Client: The target is a bacterial DUF5615 domain-containing protein.

Target sequence: MRFLANENVPAAVVDRLRELGHDVAWIRVENPGWPDRKILQRAVTEDRILITFDKDFGALAFHAGLPASSGIILLRLNASSPEELATRVAAALESSITWAGCFAVVEDDRIRVRPLPGPRA

Starting binder: QQRRREEDDEYINLLFEDPEALGYKVPPEYDEYYEYPAPGAPPGSYDPAEFEKRLREIRKRRKKRQ

Predicted starting complex, target first:
Amino acid sequence: MRFLANENVPAAVVDRLRELGHDVAWIRVENPGWPDRKILQRAVTEDRILITFDKDFGALAFHAGLPASSGIILLRLNASSPEELATRVAAALESSITWAGCFAVVEDDRIRVRPLPGPRA
Amino acid sequence: QQRRREEDDEYINLLFEDPEALGYKVPPEYDEYYEYPAPGAPPGSYDPAEFEKRLREIRKRRKKRQ
Repeated sequence: MRFLANENVPAAVVDRLRELGHDVAWIRVENPGWPDRKILQRAVTEDRILITFDKDFGALAFHAGLPASSGIILLRLNASSPEELATRVAAALESSITWAGCFAVVEDDRIRVRPLPGPRA
Repeated sequence: QQRRREEDDEYINLLFEDPEALGYKVPPEYDEYYEYPAPGAPPGSYDPAEFEKRLREIRKRRKKRQ
């Protein structure tokens, strides 16, 4: 899959996903300090699923006039290390869940998924 | 941290269960909500009956509005 990792996503997560064969672009390296709207616009333009800890991307995704067609994964995991976090994220992505076009929240006990309003607006 | 988490939890719950309470219009074809057990979660930490109960409450609220 194709991902855009937000600035605060740890290197251990990015490295693990790349090792599994995913195409991961990383805001910390490529677009440091970008505002949330530009980050989301890049994710949509490049057909990348955004991985973030920042719940404010949910508001942007649902806001009228800024639809997110690529998808968002919000991480809400209580991992004790970046390596544990990478293991938990990798395990979640191996499930048969449809991530593209959805707003998803990965939590310790559950994964919640909702389709985002369509890009046809 | 605990205060921020509680506020974030309520916001995230509304995004899934009642986005109209946050002011978002969701077309009927996008008004679906899915929940899955997390891989590696402790046994018994996820209760599918509780999710089904929440789905029934969400459906009741949508009927009242429509």

Consultant: All structures and outcomes here are computed rather than measured, with each effect inferred by comparing predicted interfaces.

Client: Round 1 edits the binder with L15D and Y24I. What happens?

Consultant: The pair is predicted to be very harmful, leaving no reliable pose. Binder L15 rests against target G58, F62 and F103, and Y24 against target F62 and H63. Putting a charge on that largely hydrophobic patch could be costly, though either edit may be responsible.

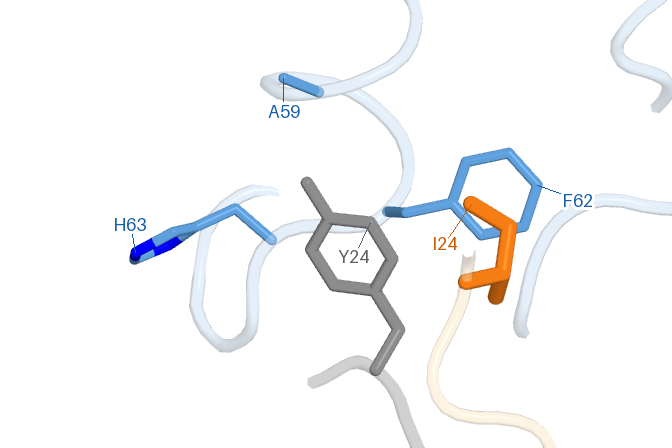
Y24I overlaid on the earlier pose near target A59, F62 and H63, with the old side chain gray, the new orange and target residues blue. Here and below, any dashes link polar atoms that lie close in one sampled model; some don't hold up in repeat predictions, and the text doesn't count them.

Client: Round 2 tries D9Q, I12R, P37Q and D47N.

Consultant: This ranks higher and becomes the reference. In helix 1, R12 gives up isoleucine's packing on target L74 and V105 but forms a salt bridge with target E107, despite the like charge of target R76 nearby. Q9 loses the bridge to R76, while positions 37 and 47 contribute little contact. The new bridge may help, but it isn't tested alone.

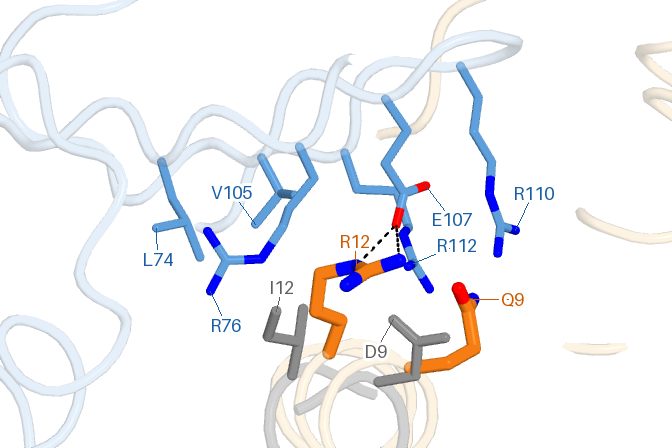
I12R and D9Q near target R76, V105 and E107.

Client: What about Y24W, D31N, E32V and A38I in round 3?

Consultant: They are predicted to destabilize the complex severely, and no dependable pose emerges. Binder Y24 and A38 nestle against the target, whereas D31 and E32 only graze it. Extra bulk at the first two is a possible cause.

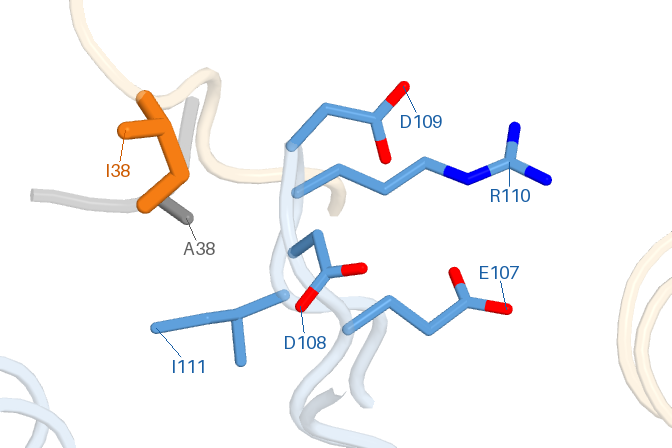
A38I beside target D109, R110 and I111.

Client: Round 4 is A41V alone.

Consultant: It ranks lower. Both side chains touch target D109 from a binder loop, so the contacts don't explain the drop. Perhaps a branched residue suits this loop less well.

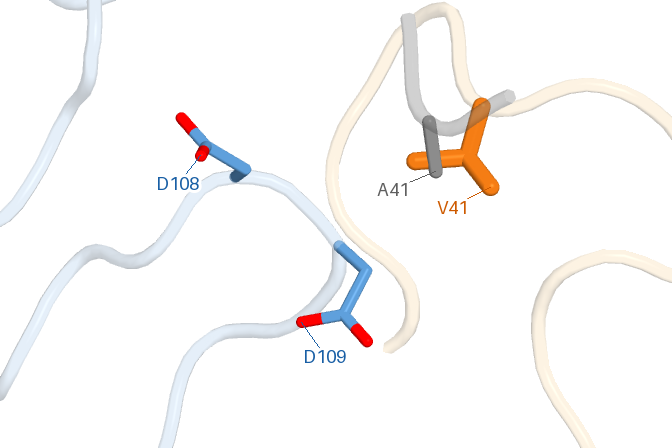
A41V near target D108 and D109.

Client: And L15V with F51Y in round 5?

Consultant: That is computed to be favorable, so both carry forward. Like leucine, V15 packs against target F62 and F103 and hydrogen-bonds through its backbone to target R114. Its helix neighbors R12 and F16 gain packing on target V105 and F103, respectively. A smaller side chain may let the helix settle, but Y51, away from the target, could also contribute.

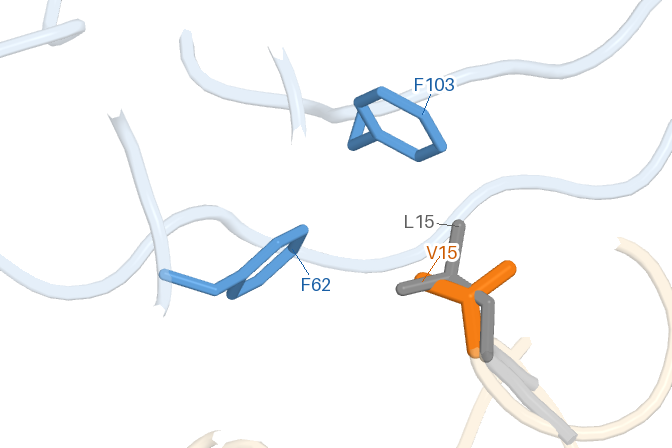
L15V with target F62 and F103.

Client: Round 6 brings K25Y and P27M.

Consultant: These rank far lower, without a trustworthy pose. The original loop residues only brush target F62 and P117, so contacts offer little explanation. Losing proline's rigidity might alter the loop.

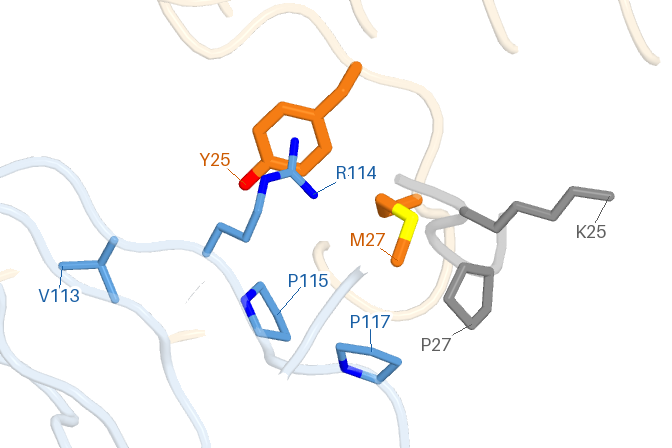
P27M and K25Y overlaid on the earlier pose near target R114, P115 and P117.

Client: How do Y30I and E35Y fare in round 7?

Consultant: They are predicted to be harmful. I30 keeps the backbone bond to target R114 and adds packing on target P117. In the binder's strand, Y35 still lies against target R110 and R112 but cannot form glutamate's salt bridge with R110, a plausible cost.

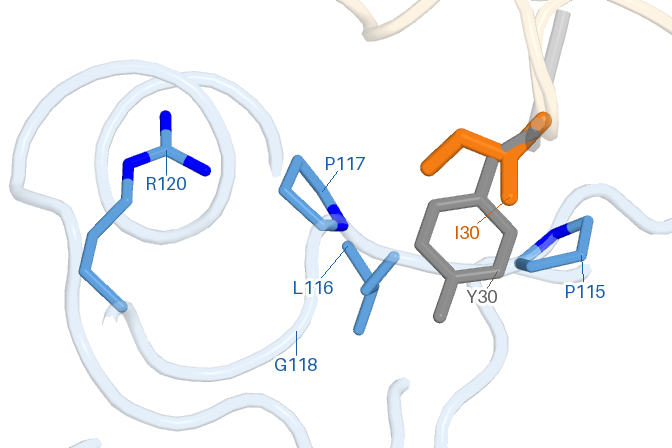
Y30I near target P115, L116 and P117.

Client: Round 8 combines Y11F, R12I, P27S and A38I.

Consultant: The combination is computed to be unfavorable. F11 lacks the hydroxyl for bonding to the backbone of target K55, I12 trades the bridge to target E107 for hydrophobic packing, and I38 loses the backbone bond to target D109. S27 has no lasting contact. Any of those lost polar interactions could matter.

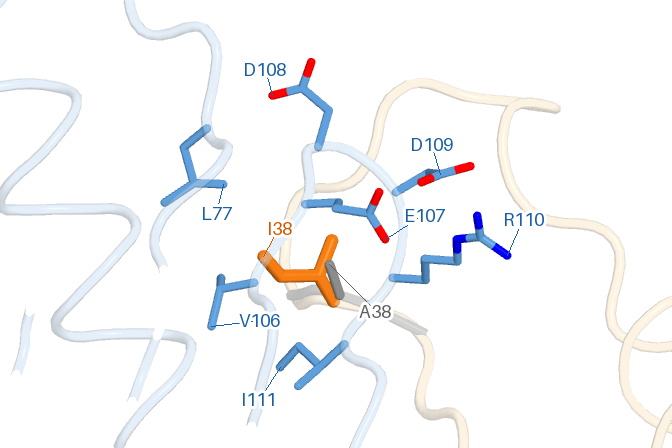
A38I among target D108, D109 and I111.

Client: What does R65K do in round 9?

Consultant: It is predicted to be harmless, ranking about level, and the reference stays. Neither residue engages the target from this end of helix 2, and the charge is conserved.

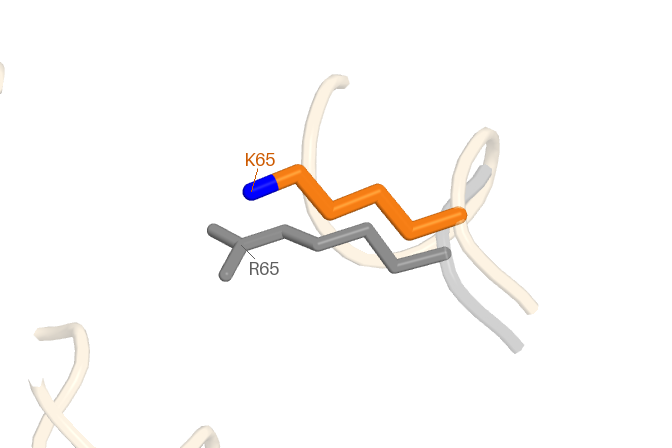
R65K, with no target residue close enough to draw.

Client: Round 10 tests A38Q.

Consultant: It is predicted to destabilize the complex. Glutamine keeps the backbone bond to target D109, adds packing on target D108 and I111, and hydrogen-bonds to the backbone of target E107. More contact isn't automatically better: fitting a longer side chain here may strain the loop.

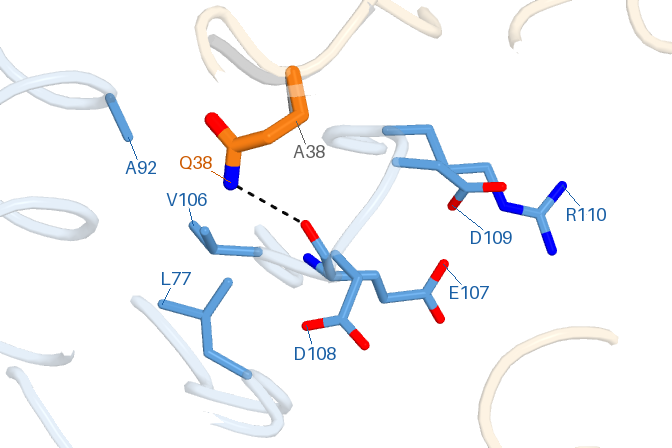
A38Q near target E107, D108, D109 and R110.

Client: For round 11, take D8V, E17V, E35L and P39D.

Consultant: The set is computed to be highly unfavorable, and its pose is uncertain. It removes acids that bridge to target arginines, D8 to R76 and E35 to R110, and puts a charge where P39 meets target A91 and A92. E17 only skims target R112. The blame can't be divided.

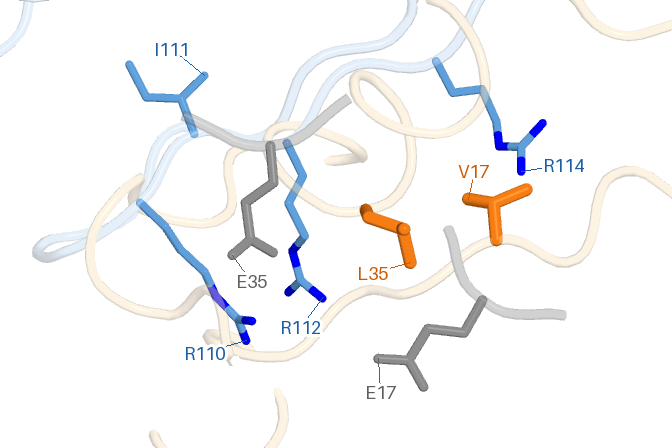
E35L and E17V overlaid on the earlier pose near target R110, R112 and R114.

Client: Round 12 has D31N, E32H, Y34L and E35Y.

Consultant: The design ranks much lower. L34 preserves the backbone pairing with target V113, and H32 packs on target P115. However, N31 loses a backbone bond to target R114, and Y35 the bridge to target R110. Removing acids probably also suits this arginine-rich surface poorly.

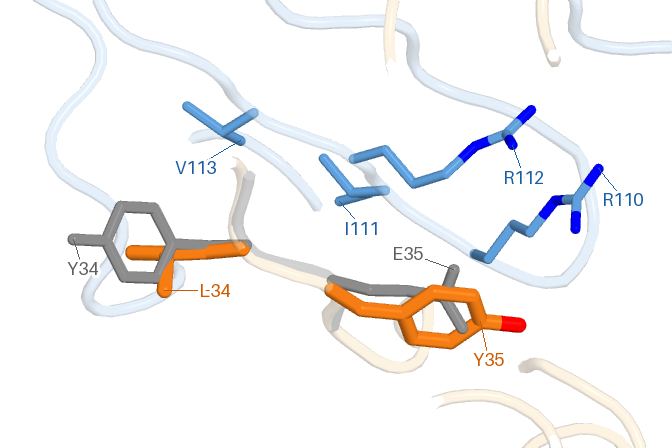
E35Y and Y34L along target R110, R112 and V113.

Client: And D8E, P19L, A38V and Y46H in round 13?

Consultant: Together they are predicted to be very harmful, with no convincing pose. In the reference, D8 bridges to target R76, A38 and Y46 touch target R110, and P19 grazes target R114. Enlarging A38 is a suspect, but isn't isolated here.

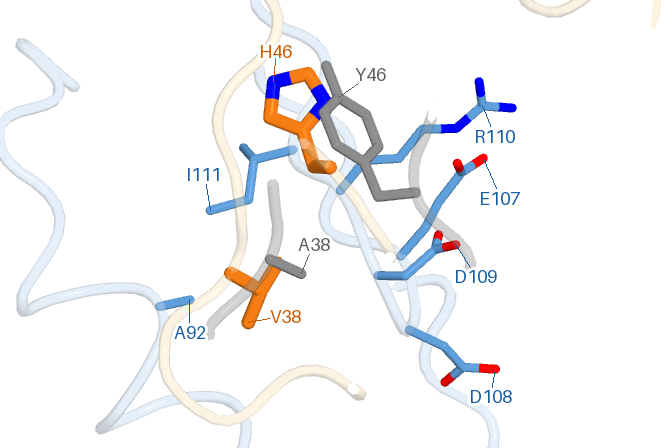
A38V and Y46H near target D109, R110 and I111.

Client: Round 14 pairs Y24P with Y34R.

Consultant: They are predicted to destabilize the complex greatly, leaving its pose unresolved. Proline cannot reproduce Y24's broad packing on target A59, F62 and H63, or its hydrogen bond to the A59 backbone. R34 also adds positive charge to the strand that pairs with the target's arginine-rich one.

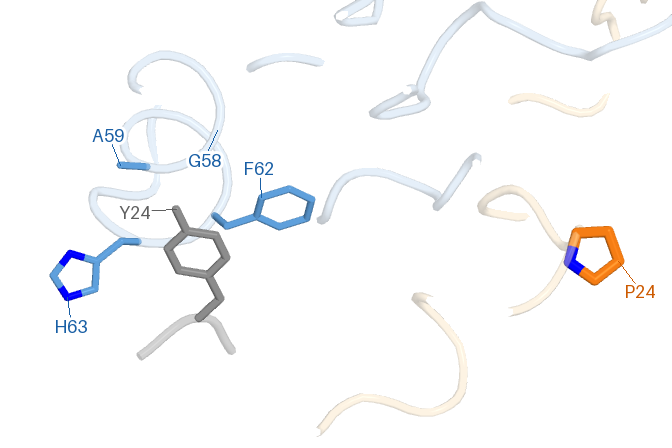
Y24P overlaid on the earlier pose by target A59, F62 and H63.

Client: What about F16M, Y34L, Q37D and S45G in round 15?

Consultant: They rank far lower and yield no reliable pose. Binder F16 spans target F103, V105 and R112 through R114, a space flexible methionine may fill poorly. Y34 is also replaced, so the cause is unclear, while Q37 and S45 make only glancing contact.

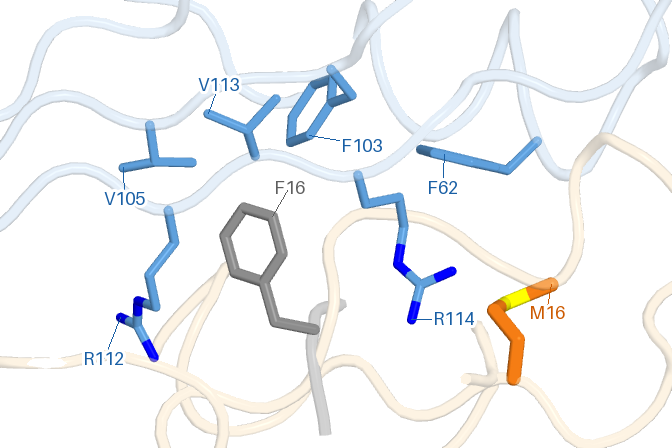
F16M overlaid on the earlier pose among target F103, V105, R112 and R114.

Client: Round 16 is Y34E by itself.

Consultant: It is computed to be strongly unfavorable, with no credible pose. Y34's only steady contact is its backbone bond to target V113, which glutamate could also make, so contacts don't explain this. The ring may support the binder's own strand, consistent with the leucine and arginine variants also faring badly.

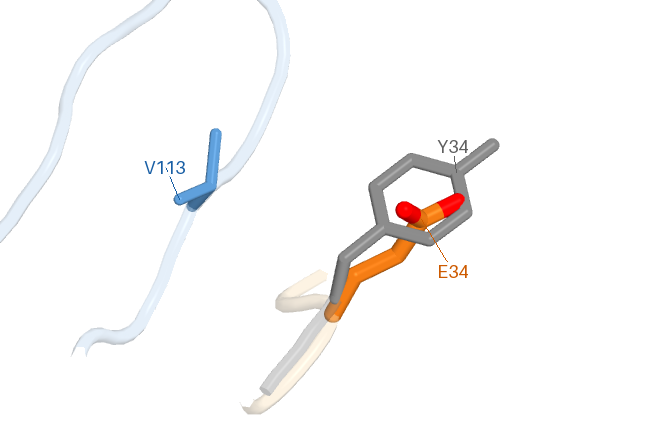
Y34E next to target V113.

Client: Round 17 uses N13D, V15F, E35D and A38V.

Consultant: This is predicted to be harmful. D13 upgrades a hydrogen bond with target R112 to a salt bridge, but the shorter D35 no longer bridges to target R110. F15 loses the backbone bond to target R114, and neighboring F16 leaves target F103. V38 adds packing on target I111, while binder P39 leaves target A91 and A92. The bulkier residues may displace their neighbors.

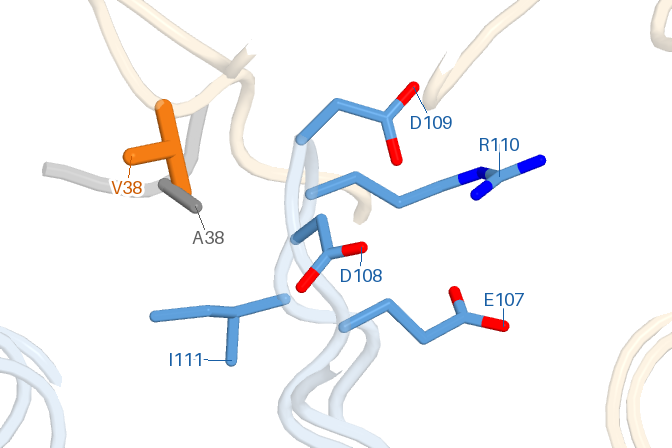
A38V beside target D109, R110 and I111.

Client: How does Y33S do in round 18?

Consultant: It ranks much lower. Tyrosine lies against target R112, whereas serine touches target R114 instead, and binder Y46 loses its contact with target R110. An aromatic face suits arginine's flat, charged group, which probably makes the ring valuable here.

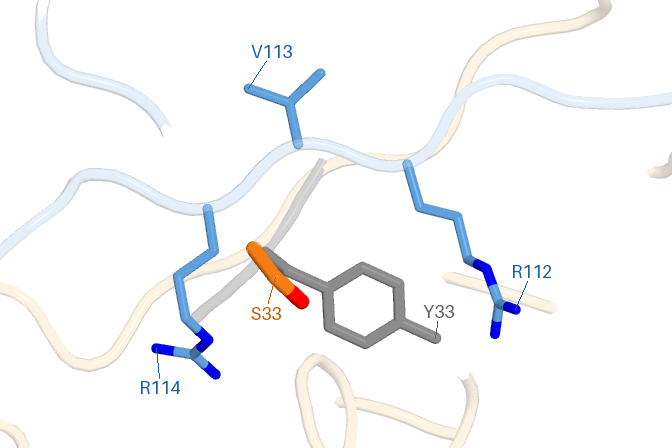
Y33S near target R112, V113 and R114.

Client: Round 19 tries Y30Q.

Consultant: It is predicted to stabilize the complex and becomes the reference. Glutamine keeps tyrosine's backbone bond to target R114 and packing on target P115, so the contacts don't account for the gain. The ring appears dispensable in this loop.

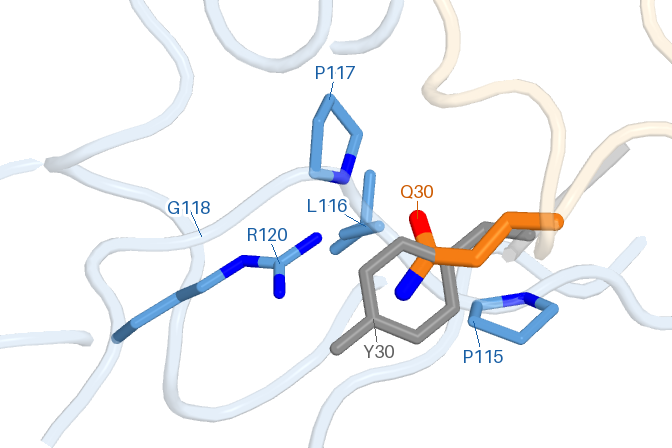
Y30Q near target P115, L116 and P117.

Client: Which design is best overall?

Consultant: The round 19 design, which ranks far above the start and has a confidently predicted interface. It carries D9Q, I12R, L15V, Y30Q, P37Q, D47N and F51Y.

Final binder: QQRRREEDQEYRNLVFEDPEALGYKVPPEQDEYYEYQAPGAPPGSYNPAEYEKRLREIRKRRKKRQ

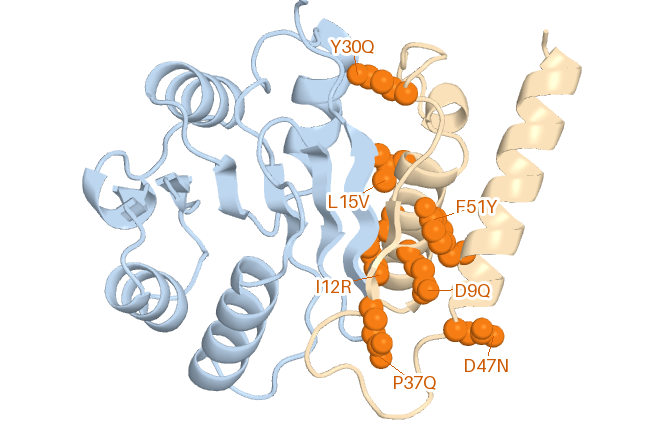
The final complex, with the target pale blue, the binder pale orange and side chains differing from the start as orange spheres.

Client: So what does this target want from a binder?

Consultant: The predictions favor a strand paired with target I111 and V113, with tyrosine at binder 34 and an aromatic at 33 against target R112. The target's hydrophobic patch around F62, F103 and V105 seems best covered by a compact nonpolar residue at binder 15, phenylalanine at 16 and tyrosine at 24. The best design also matches charges, with binder D8 on target R76, E35 on R110 and R12 on E107, and has glutamine at 30.

Support is firmest for binder 30, 33, 34, 38 and 41, which are tested singly. The predictions argue against enlarging the alanines at 38 and 41 beside target D109 or removing the rings at 33 and 34, and more tentatively against charging position 15 or losing the glutamate at 35.